# Mutating a nanobody against DNA sulfur modification protein DndE

Target, DndE: MKLQRLRVCEEVDLRLRTLKARTGLTPNLLCRLGFCLSLNDPTPPDPDQYPEDSQREINRYTLTGPWDSLFVALLKERCYQDGFGEDELDSHFRAHVNRGVLILYKQVRELEDLARLV

Starting nanobody, numbered sequentially along the chain: EVQLVESGGGLVQPGGSLRLSCAASGFSTAFGSFIGWVRRAPGKGEELVAYLLPSSGSTDYADSVKGRFTISADISKNTAYLQMNSLRVEDTAVYYCAKGEGILGLFRLHWGQGTLVTVSS

Predicted structure:
């Protein structure tokens, strides 16, 4: 996987601002949690639904933190199960981040709602 | 409640070997589950030394231990291992077995009490 940073789509940027207001958590932590939720969703995301059309740039290594190799391994396993190759990892990383934030937005109204997710 | 019990630590000379064991009540094979070894040296932060994904059998290592340490697991016996070869003074630390269940496991880690490894002449 060659991706080092990504821009989220406009809707996801808006939802990240809303989620930060609701929870007090940083966009990087929100994206990290969303990414995991998206990897667990039974349907694969469509990268074409999430254009890089916002001004919000997310650094991969700030998002993954000290567990980057684990996140890459989980993405590879999910993409393999979905029938996608290693040349599609970058686009699916972006797709899972974007879709994950939307999933999180629907489930979380305040910080305490995160306890139900874990 | 899941319990993790590490064993196999001790005093060893540089160049020596130790094998750490981690006995658990169970290891999940659900997607996103992992088994890891984390170490903490005195006055230093935590370092993820190695991890294993039970769903695929995938493993990886910190650069500081690649080629010297090997993680393995016997899922049917609920036991994980860390084989440590060619030990160095800088490997001195308390070693913790950690696990996460499912894709959100990193947000809800389970830890053992740790086992001390001292590498000293």
């Amino acid at each position: 996987m060659k991706l080092q940073r990504l821009r989220v789509c406009e809707e996801v940027d808006l939802r990240l601002r809303t989620l930060k207001a609701r929870t007090g958590l940083t966009p990087n932590l929100l994206c990290r949690l969303g990414f995991c939720l998206s990897l667990n969703d039974p349907t694969p995301p469509d990268p074409d639904q999430y254009p890089e059309d916002s001004q919000r740039e997310i650094n991969r290594y700030t998002l993954t933190g000290p567990w980057d190799s684990l996140f890459v391994a989980l993405l590879k396993e999910r993409c393999y199960q979905d029938g996608f190759g290693e040349d599609e990892l970058d686009s699916h990383f972006r797709a899972h981040v974007n879709r994950g934030v939307l999933i999180l937005y629907k489930q979380v109204r305040e910080l305490e709602d995160l306890a139900r997710l874990v | 409640e899941v319990q993790l019990v590490e064993s196999g630590g001790g005093l060893v000379q540089p160049g020596g070997s130790l094998r750490l064991s981690c006995a658990a009540s169970g290891f999940s094979t659900a997607f996103g589950s992992f088994i890891g070894w984390v170490r903490r040296a005195p006055g230093k932060g935590e370092e993820l030394v190695a991890y294993l994904l039970p769903s695929s059998g995938s493993t990886d290592y910190a650069d500081s231990v690649k080629g010297r340490f090997t993680i393995s697991a016997d899922i049917s016996k609920n036991t994980a291992y860390l084989q440590m070869n060619s030990l160095r003074v800088e490997d001195t630390a308390v070693y913790y077995c950690a696990k996460g269940e499912g894709i959100l496991g990193l947000f809800r880690l389970h830890w053992g009490q740790g086992t001390l490894v001292t590498v000293s002449s």

Every structure and every effect on binding described here is computed, and none is measured.

## Round 1

The binder receives F34→Y, S56→N and I103→V. On the target, its F34 rests against W67 and L70, its S56 grazes E77, and its I103 meets C36, L39 and N40. Carrying these mutations, the binder forms a predicted interaction weaker than that of the starting design, which remains the incumbent, or best design so far.

Y34 keeps the same partners and N56 hydrogen-bonds to target E77, but V103 no longer reaches N40. The shorter valine or the added hydroxyl beside a hydrophobic patch may be responsible.

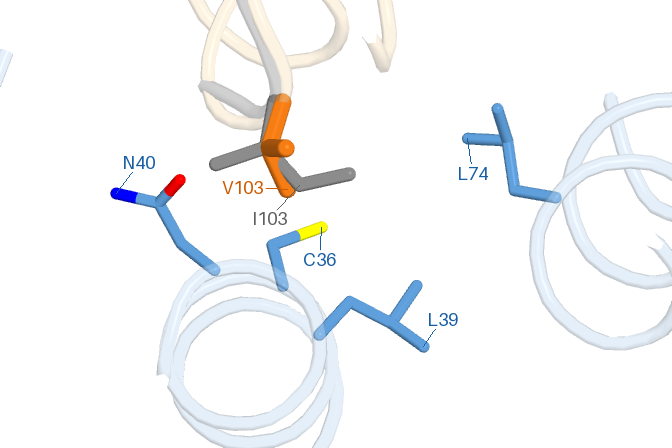
I103→V beside target C36, L39, N40 and L74, with the old side chain gray, the new one orange and target residues blue. Only one of the repeated predictions is pictured each time, with dashes for its possible hydrogen bonds; some don't hold up in repeat predictions, and the text doesn't count them.

## Round 2

The mutations are S55→Y, I103→T, L104→I and F107→D. Binder S55 hydrogen-bonds to target E77, while the CDR3 residues I103, L104 and F107 cover the target helix from R32 to N40, with L104 also reaching L117. After these changes, the binder is expected to hold the target more loosely than the incumbent does.

Y55 and T103 form hydrogen bonds to target Q81 and N40, respectively, but I104 only brushes C36 and D107 finds no lasting partner. The new polar contacts apparently cannot repay the lost hydrophobic packing.

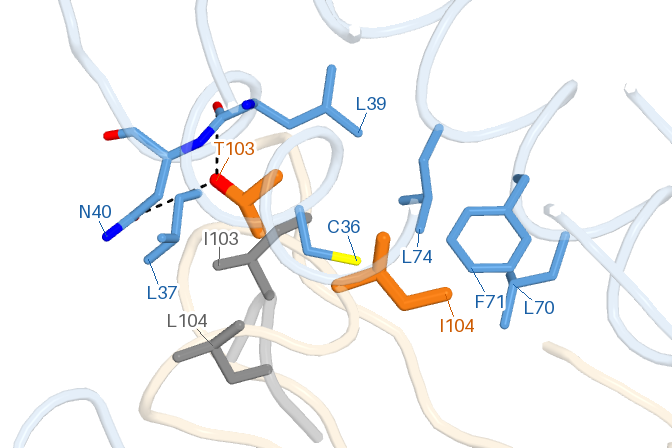
I103→T and L104→I with target C36, L37, L39 and N40.

## Round 3

This round combines F31→I, S56→N and F107→N. Binder F31 lies against target L39, L74 and E77, S56 skims E77, and F107 covers R32 and L33. When binding is assessed, the variant is predicted to bind far less strongly than the incumbent.

I31 retains only target E77, and N107 sits against C36. Removing both aromatic rings probably leaves too much nonpolar surface uncovered.

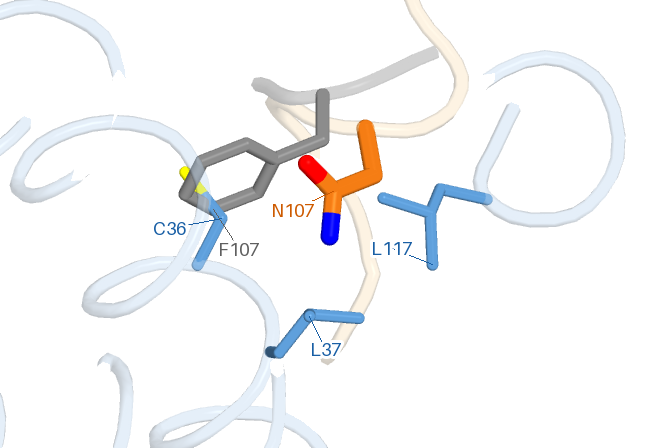
F107→N near target C36, L37 and L117, with the old binder superimposed on the new pose.

## Round 4

The binder takes G32→D, L53→F and L104→N. Its G32 lightly touches target L74, L53 meets L70, and L104 lies against L37 and L117. As a result of the mutations, much predicted affinity is lost.

The variant cannot be placed reliably on the target, so contacts offer no explanation. Putting charged or polar groups beside target leucines is plausibly costly, since they must shed water without gaining a partner.

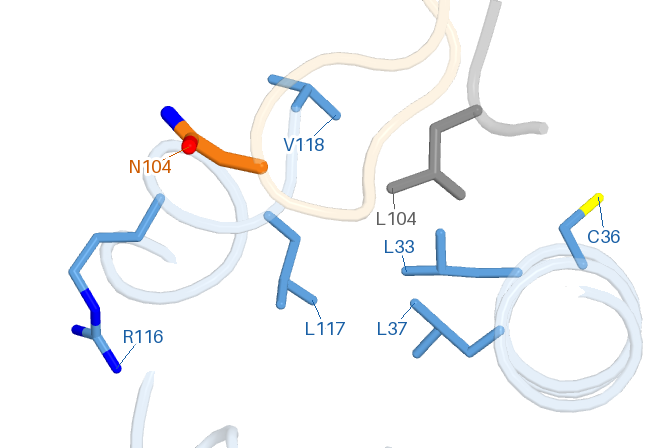
L104→N near target L33, C36, L37 and L117, with the variant superimposed on the earlier pose.

## Round 5

The mutations are L52→I, S58→F, I103→P and F107→L. Binder L52 and S58 have no stable contacts, whereas I103 touches target C36, L39 and N40, and F107 touches R32 and L33. Modelled binding under these changes is improved, and the variant becomes the incumbent.

F58 now lies on target A73, P103 keeps L39 and N40, and L107 fits among L33, C36 and V118. Binder F31 exchanges target L39 and L74 for R78. Added nonpolar contact and a proline-stiffened CDR3 may both help, although no mutation is tested alone.

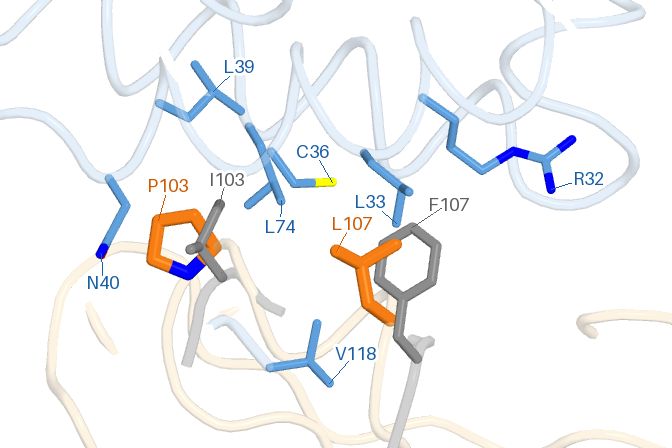
F107→L and I103→P with target R32, L33, C36, L39, N40 and V118.

## Round 6

This round introduces F31→T, G32→Y and L104→T. In the incumbent, F31 contacts target E77, R78 and Q81, G32 grazes L74, and L104 meets C36, L37 and N40. Set against the incumbent, the variant is computed to bind more weakly.

Y32 settles on target L74, E77 and R78, but T31 makes only glancing contact and T104 keeps just C36. The tyrosine seemingly cannot compensate for shrinking two large hydrophobic side chains.

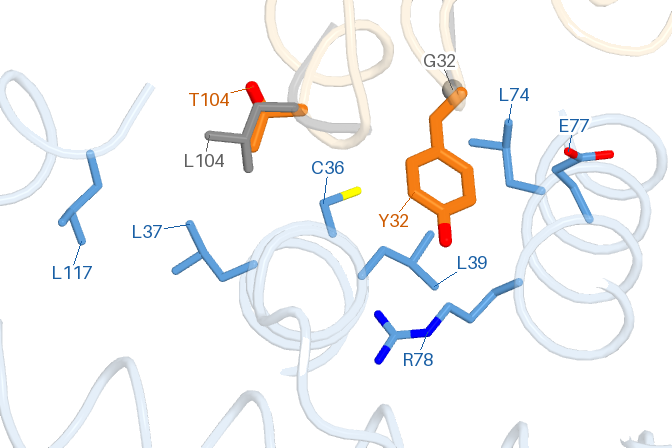
L104→T and G32→Y with target C36, L37, L74, E77 and R78.

## Round 7

The binder receives F31→Y, G32→Y, L104→K and L106→V. Its F31 and G32 face the target helix spanning L74 to Q81, L104 touches C36, L37 and N40, and L106 nestles among C36, L70, F71 and L74. Carrying these mutations, it forms a far weaker predicted interaction than the incumbent.

No dependable arrangement of the complex emerges, leaving the cause open. A lysine charge on the largely nonpolar patch around target L37 is one candidate.

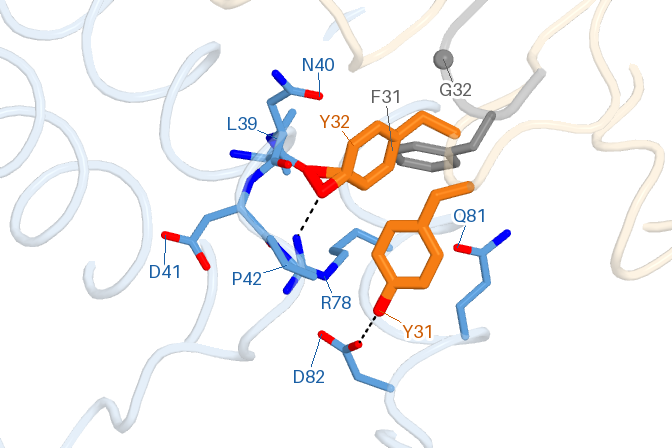
F31→Y and G32→Y near target L39, N40, R78 and Q81.

## Round 8

The mutations are Y51→L, P103→I and L109→D. Binder Y51 hydrogen-bonds to the backbone of target S69 and lies along S69, L70 and A73; P103 touches L39 and N40, and L109 touches W67. After these changes, the binder is expected to hold on far more loosely than the incumbent.

L51 keeps only target L70, I103 regains C36, and D109 hydrogen-bonds to W67. Binder L104 slides from target C36 and L37 to L117 and V118. Likely costs include losing the tyrosine's anchorage and placing a carboxylate against a mostly nonpolar indole.

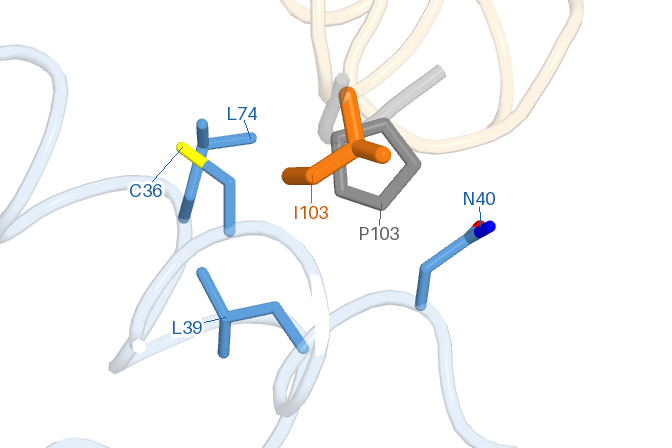
P103→I with target C36, L39, N40 and L74.

## Round 9

This round pairs G32→I with L107→I. Binder G32 scarcely reaches target L74, while L107 contacts L33, C36 and V118. On assessment, the variant is predicted to bind much less strongly than the incumbent.

The binder shifts on the target. I32 presses against target L39, E77 and R78, binder F31 leaves E77 for N40 and P42, and I107 retains only C36. A branched side chain at position 32 seems to take space that F31 otherwise occupies.

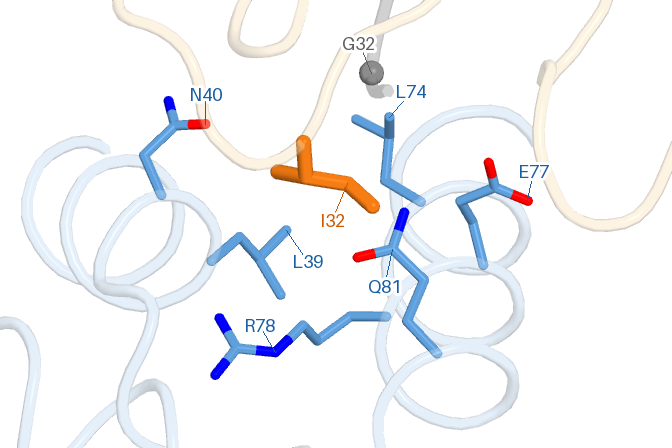
G32→I with target L39, N40, L74, E77 and R78.

## Round 10

The binder takes P54→L and E101→D, at positions without persistent target contact. As a result, predicted affinity is gained, and both mutations pass into the new incumbent.

Neither new residue engages the target steadily. Binder L53 gains contact with target A73, while binder E46 loses a hydrogen bond to W67. These differences do not clearly explain the gain, which may reflect altered loop conformation.

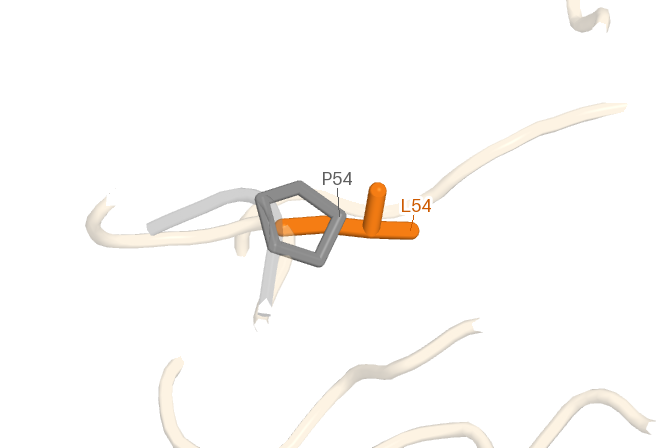
P54→L, with no target residue near enough to be drawn.

## Round 11

The mutations are F31→A, L53→F, L104→M and L109→M. Binder F31 meets target E77, R78 and Q81; L53 meets A73, L74 and E77; L104 meets C36, L37 and N40; and L109 meets W67. Computed binding under this set is impaired.

The methionines preserve most of the leucines' contacts, but A31 merely brushes target Q81 and F53 loses E77. Binder Y51 also releases target S69, and F58 releases A73. The missing ring at 31 probably matters, and the bulkier F53 may disturb its CDR2 neighbours.

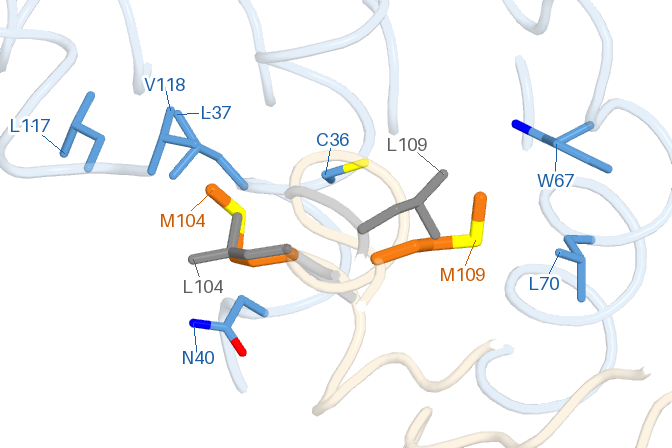
L104→M and L109→M with target C36, L37, N40 and W67.

## Round 12

This round combines G32→V, L53→M and A98→W. Binder G32 skims target L74, L53 rests on A73, L74 and E77, and A98 touches W67. Compared with the incumbent, the variant is predicted to bind far more weakly.

M53 keeps the same partners and W98 adds target L70. V32 occupies target E77 and R78, while binder F31 again moves to N40 and P42. The resemblance to round 9 suggests crowding at position 32, though the large tryptophan could contribute.

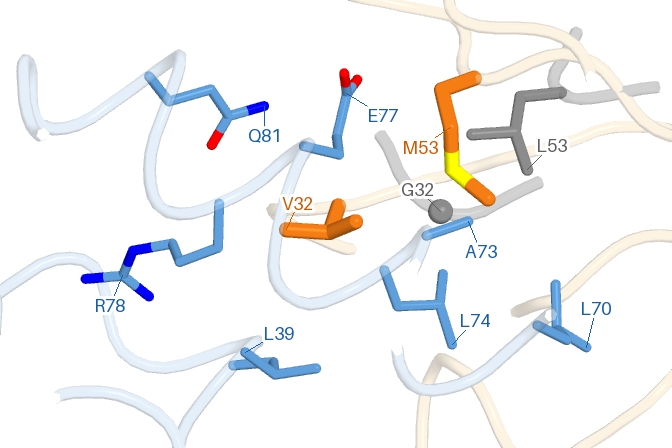
L53→M and G32→V with target A73, L74, E77 and R78.

## Round 13

The binder receives F58→Y, P103→N, L106→I and R108→Y. Its F58 touches target A73, P103 touches L39 and N40, L106 sits among C36, L70, F71 and L74, and R108 grazes V118. With these mutations, the modelled interaction is weaker than the incumbent's.

Y58 stays on target A73, and I106 contacts W67, L70 and F71. N103 hydrogen-bonds to target N40 but loses L39, while Y108 bonds to the backbone of L114. Giving up proline's rigidity and nonpolar contact may outweigh these bonds.

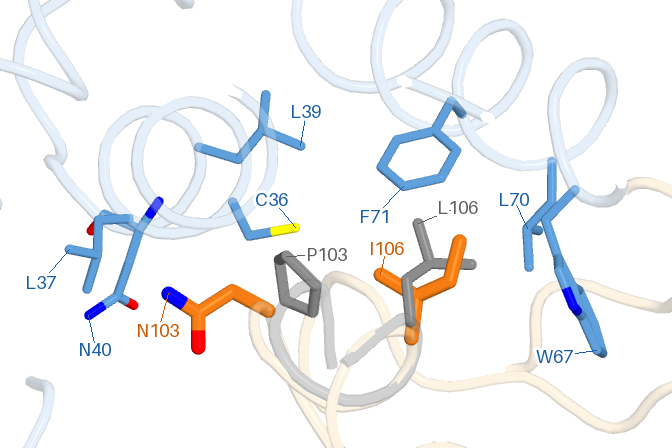
L106→I and P103→N with target L39, N40, W67, L70 and F71.

## Round 14

The mutations are G32→Y and L109→I. Binder G32 makes slight contact with target L74, and L109 leans on W67. After the exchange, the binder is expected to grip the target more loosely than the incumbent does.

Y32 reaches target L39, L74 and R78, I109 keeps W67, and binder L106 loses C36. The contacts alone do not account for the result; glycine may allow a backbone shape that tyrosine strains.

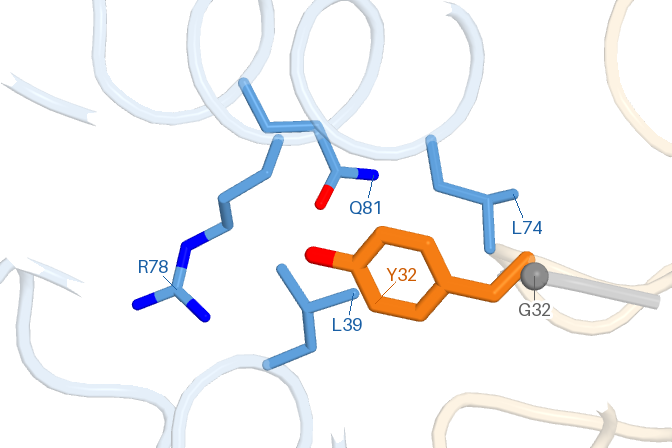
G32→Y with target L39, L74, R78 and Q81.

## Round 15

This round introduces F34→W, S56→G, P103→T and R108→K. Binder F34 rests on target L70, S56 hydrogen-bonds to E77, P103 meets L39 and N40, and R108 brushes V118. Assessed for binding, the variant is predicted to attach less strongly than the incumbent.

W34 and K108 keep the same partners, and T103 adds a hydrogen bond to the backbone of target C36. However, target E77 loses both its bond from binder position 56 and its contact with binder L53, which may loosen CDR2.

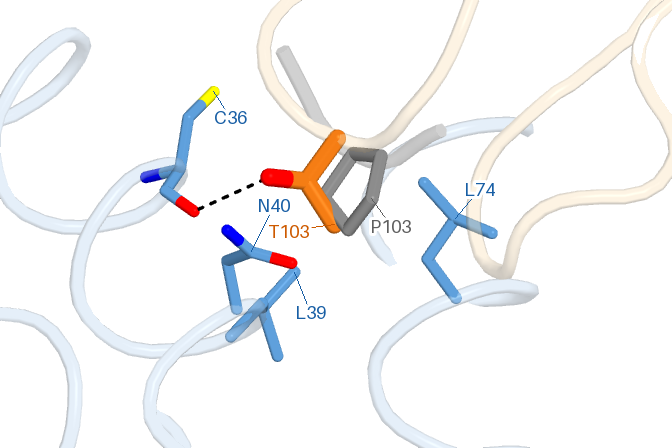
P103→T with target C36, L39, N40 and L74.

## Round 16

The binder takes S55→G, L106→P and L109→P. Its S55 hydrogen-bonds to target E77, L106 contacts C36, L70, F71 and L74, and L109 contacts W67. As a result of these mutations, predicted affinity is gained, and the variant becomes the incumbent.

G55 has no lasting contact, although binder S56 still bonds to target E77. P106 retains target L70 and F71, and P109 retains W67. Since contacts shrink, they do not explain the gain; the prolines may hold CDR3 in its bound shape.

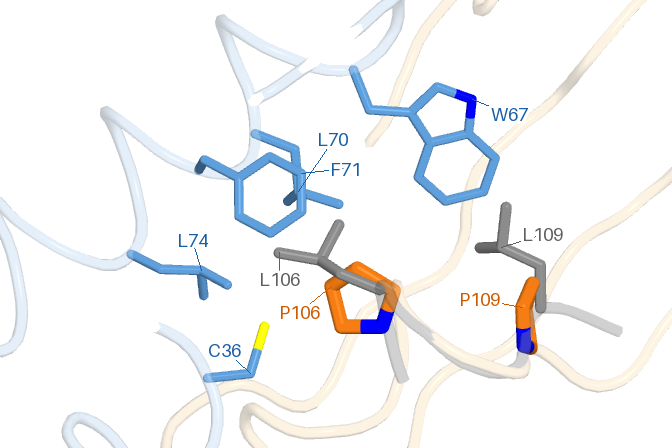
L106→P and L109→P with target C36, W67, L70, F71 and L74.

## What the predictions favor

The best design overall is the round 16 variant, which is predicted to bind far better than the start. It carries L52→I, S58→F, I103→P and F107→L from round 5, P54→L and E101→D from round 10, and S55→G, L106→P and L109→P from round 16.

Final sequence: EVQLVESGGGLVQPGGSLRLSCAASGFSTAFGSFIGWVRRAPGKGEELVAYILLGSGFTDYADSVKGRFTISADISKNTAYLQMNSLRVEDTAVYYCAKGDGPLGPLRPHWGQGTLVTVSS

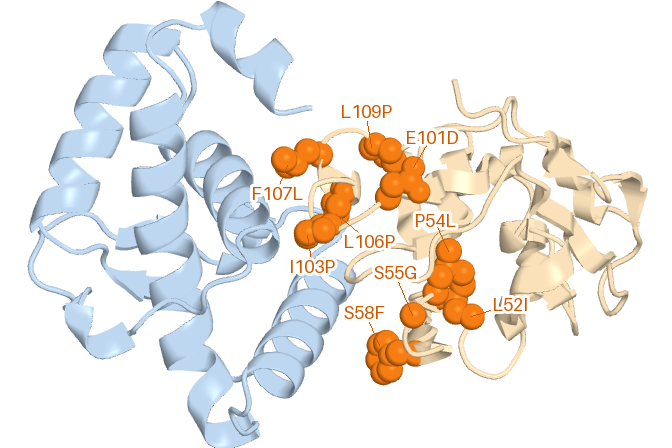
The final complex, with the target pale blue, the binder pale orange and side chains that differ from the start as orange spheres.

The predictions favor a largely hydrophobic interface, although grouped mutations make each positional preference an inference. In CDR3, leucines at 104 and 107 cover the target helix bearing L33, C36 and L37. Compact prolines suit 103, against target L39 and N40; 106, against L70 and F71; and 109, against W67. Binder F34, V38, L48 and W111 complete the nonpolar surroundings of that tryptophan.

Along the target helix from S69 to R78, the favored binder offers F31 to E77 and R78, Y51 to the S69 backbone, and L53 and F58 to A73. A small hydrogen-bond donor at binder position 56 serves target E77.

The predictions disfavor replacing binder G32, shrinking F31 or Y51, and placing polar or charged residues at 104 or 107. Extra hydrogen bonds repeatedly fail to rescue variants that give up nonpolar packing.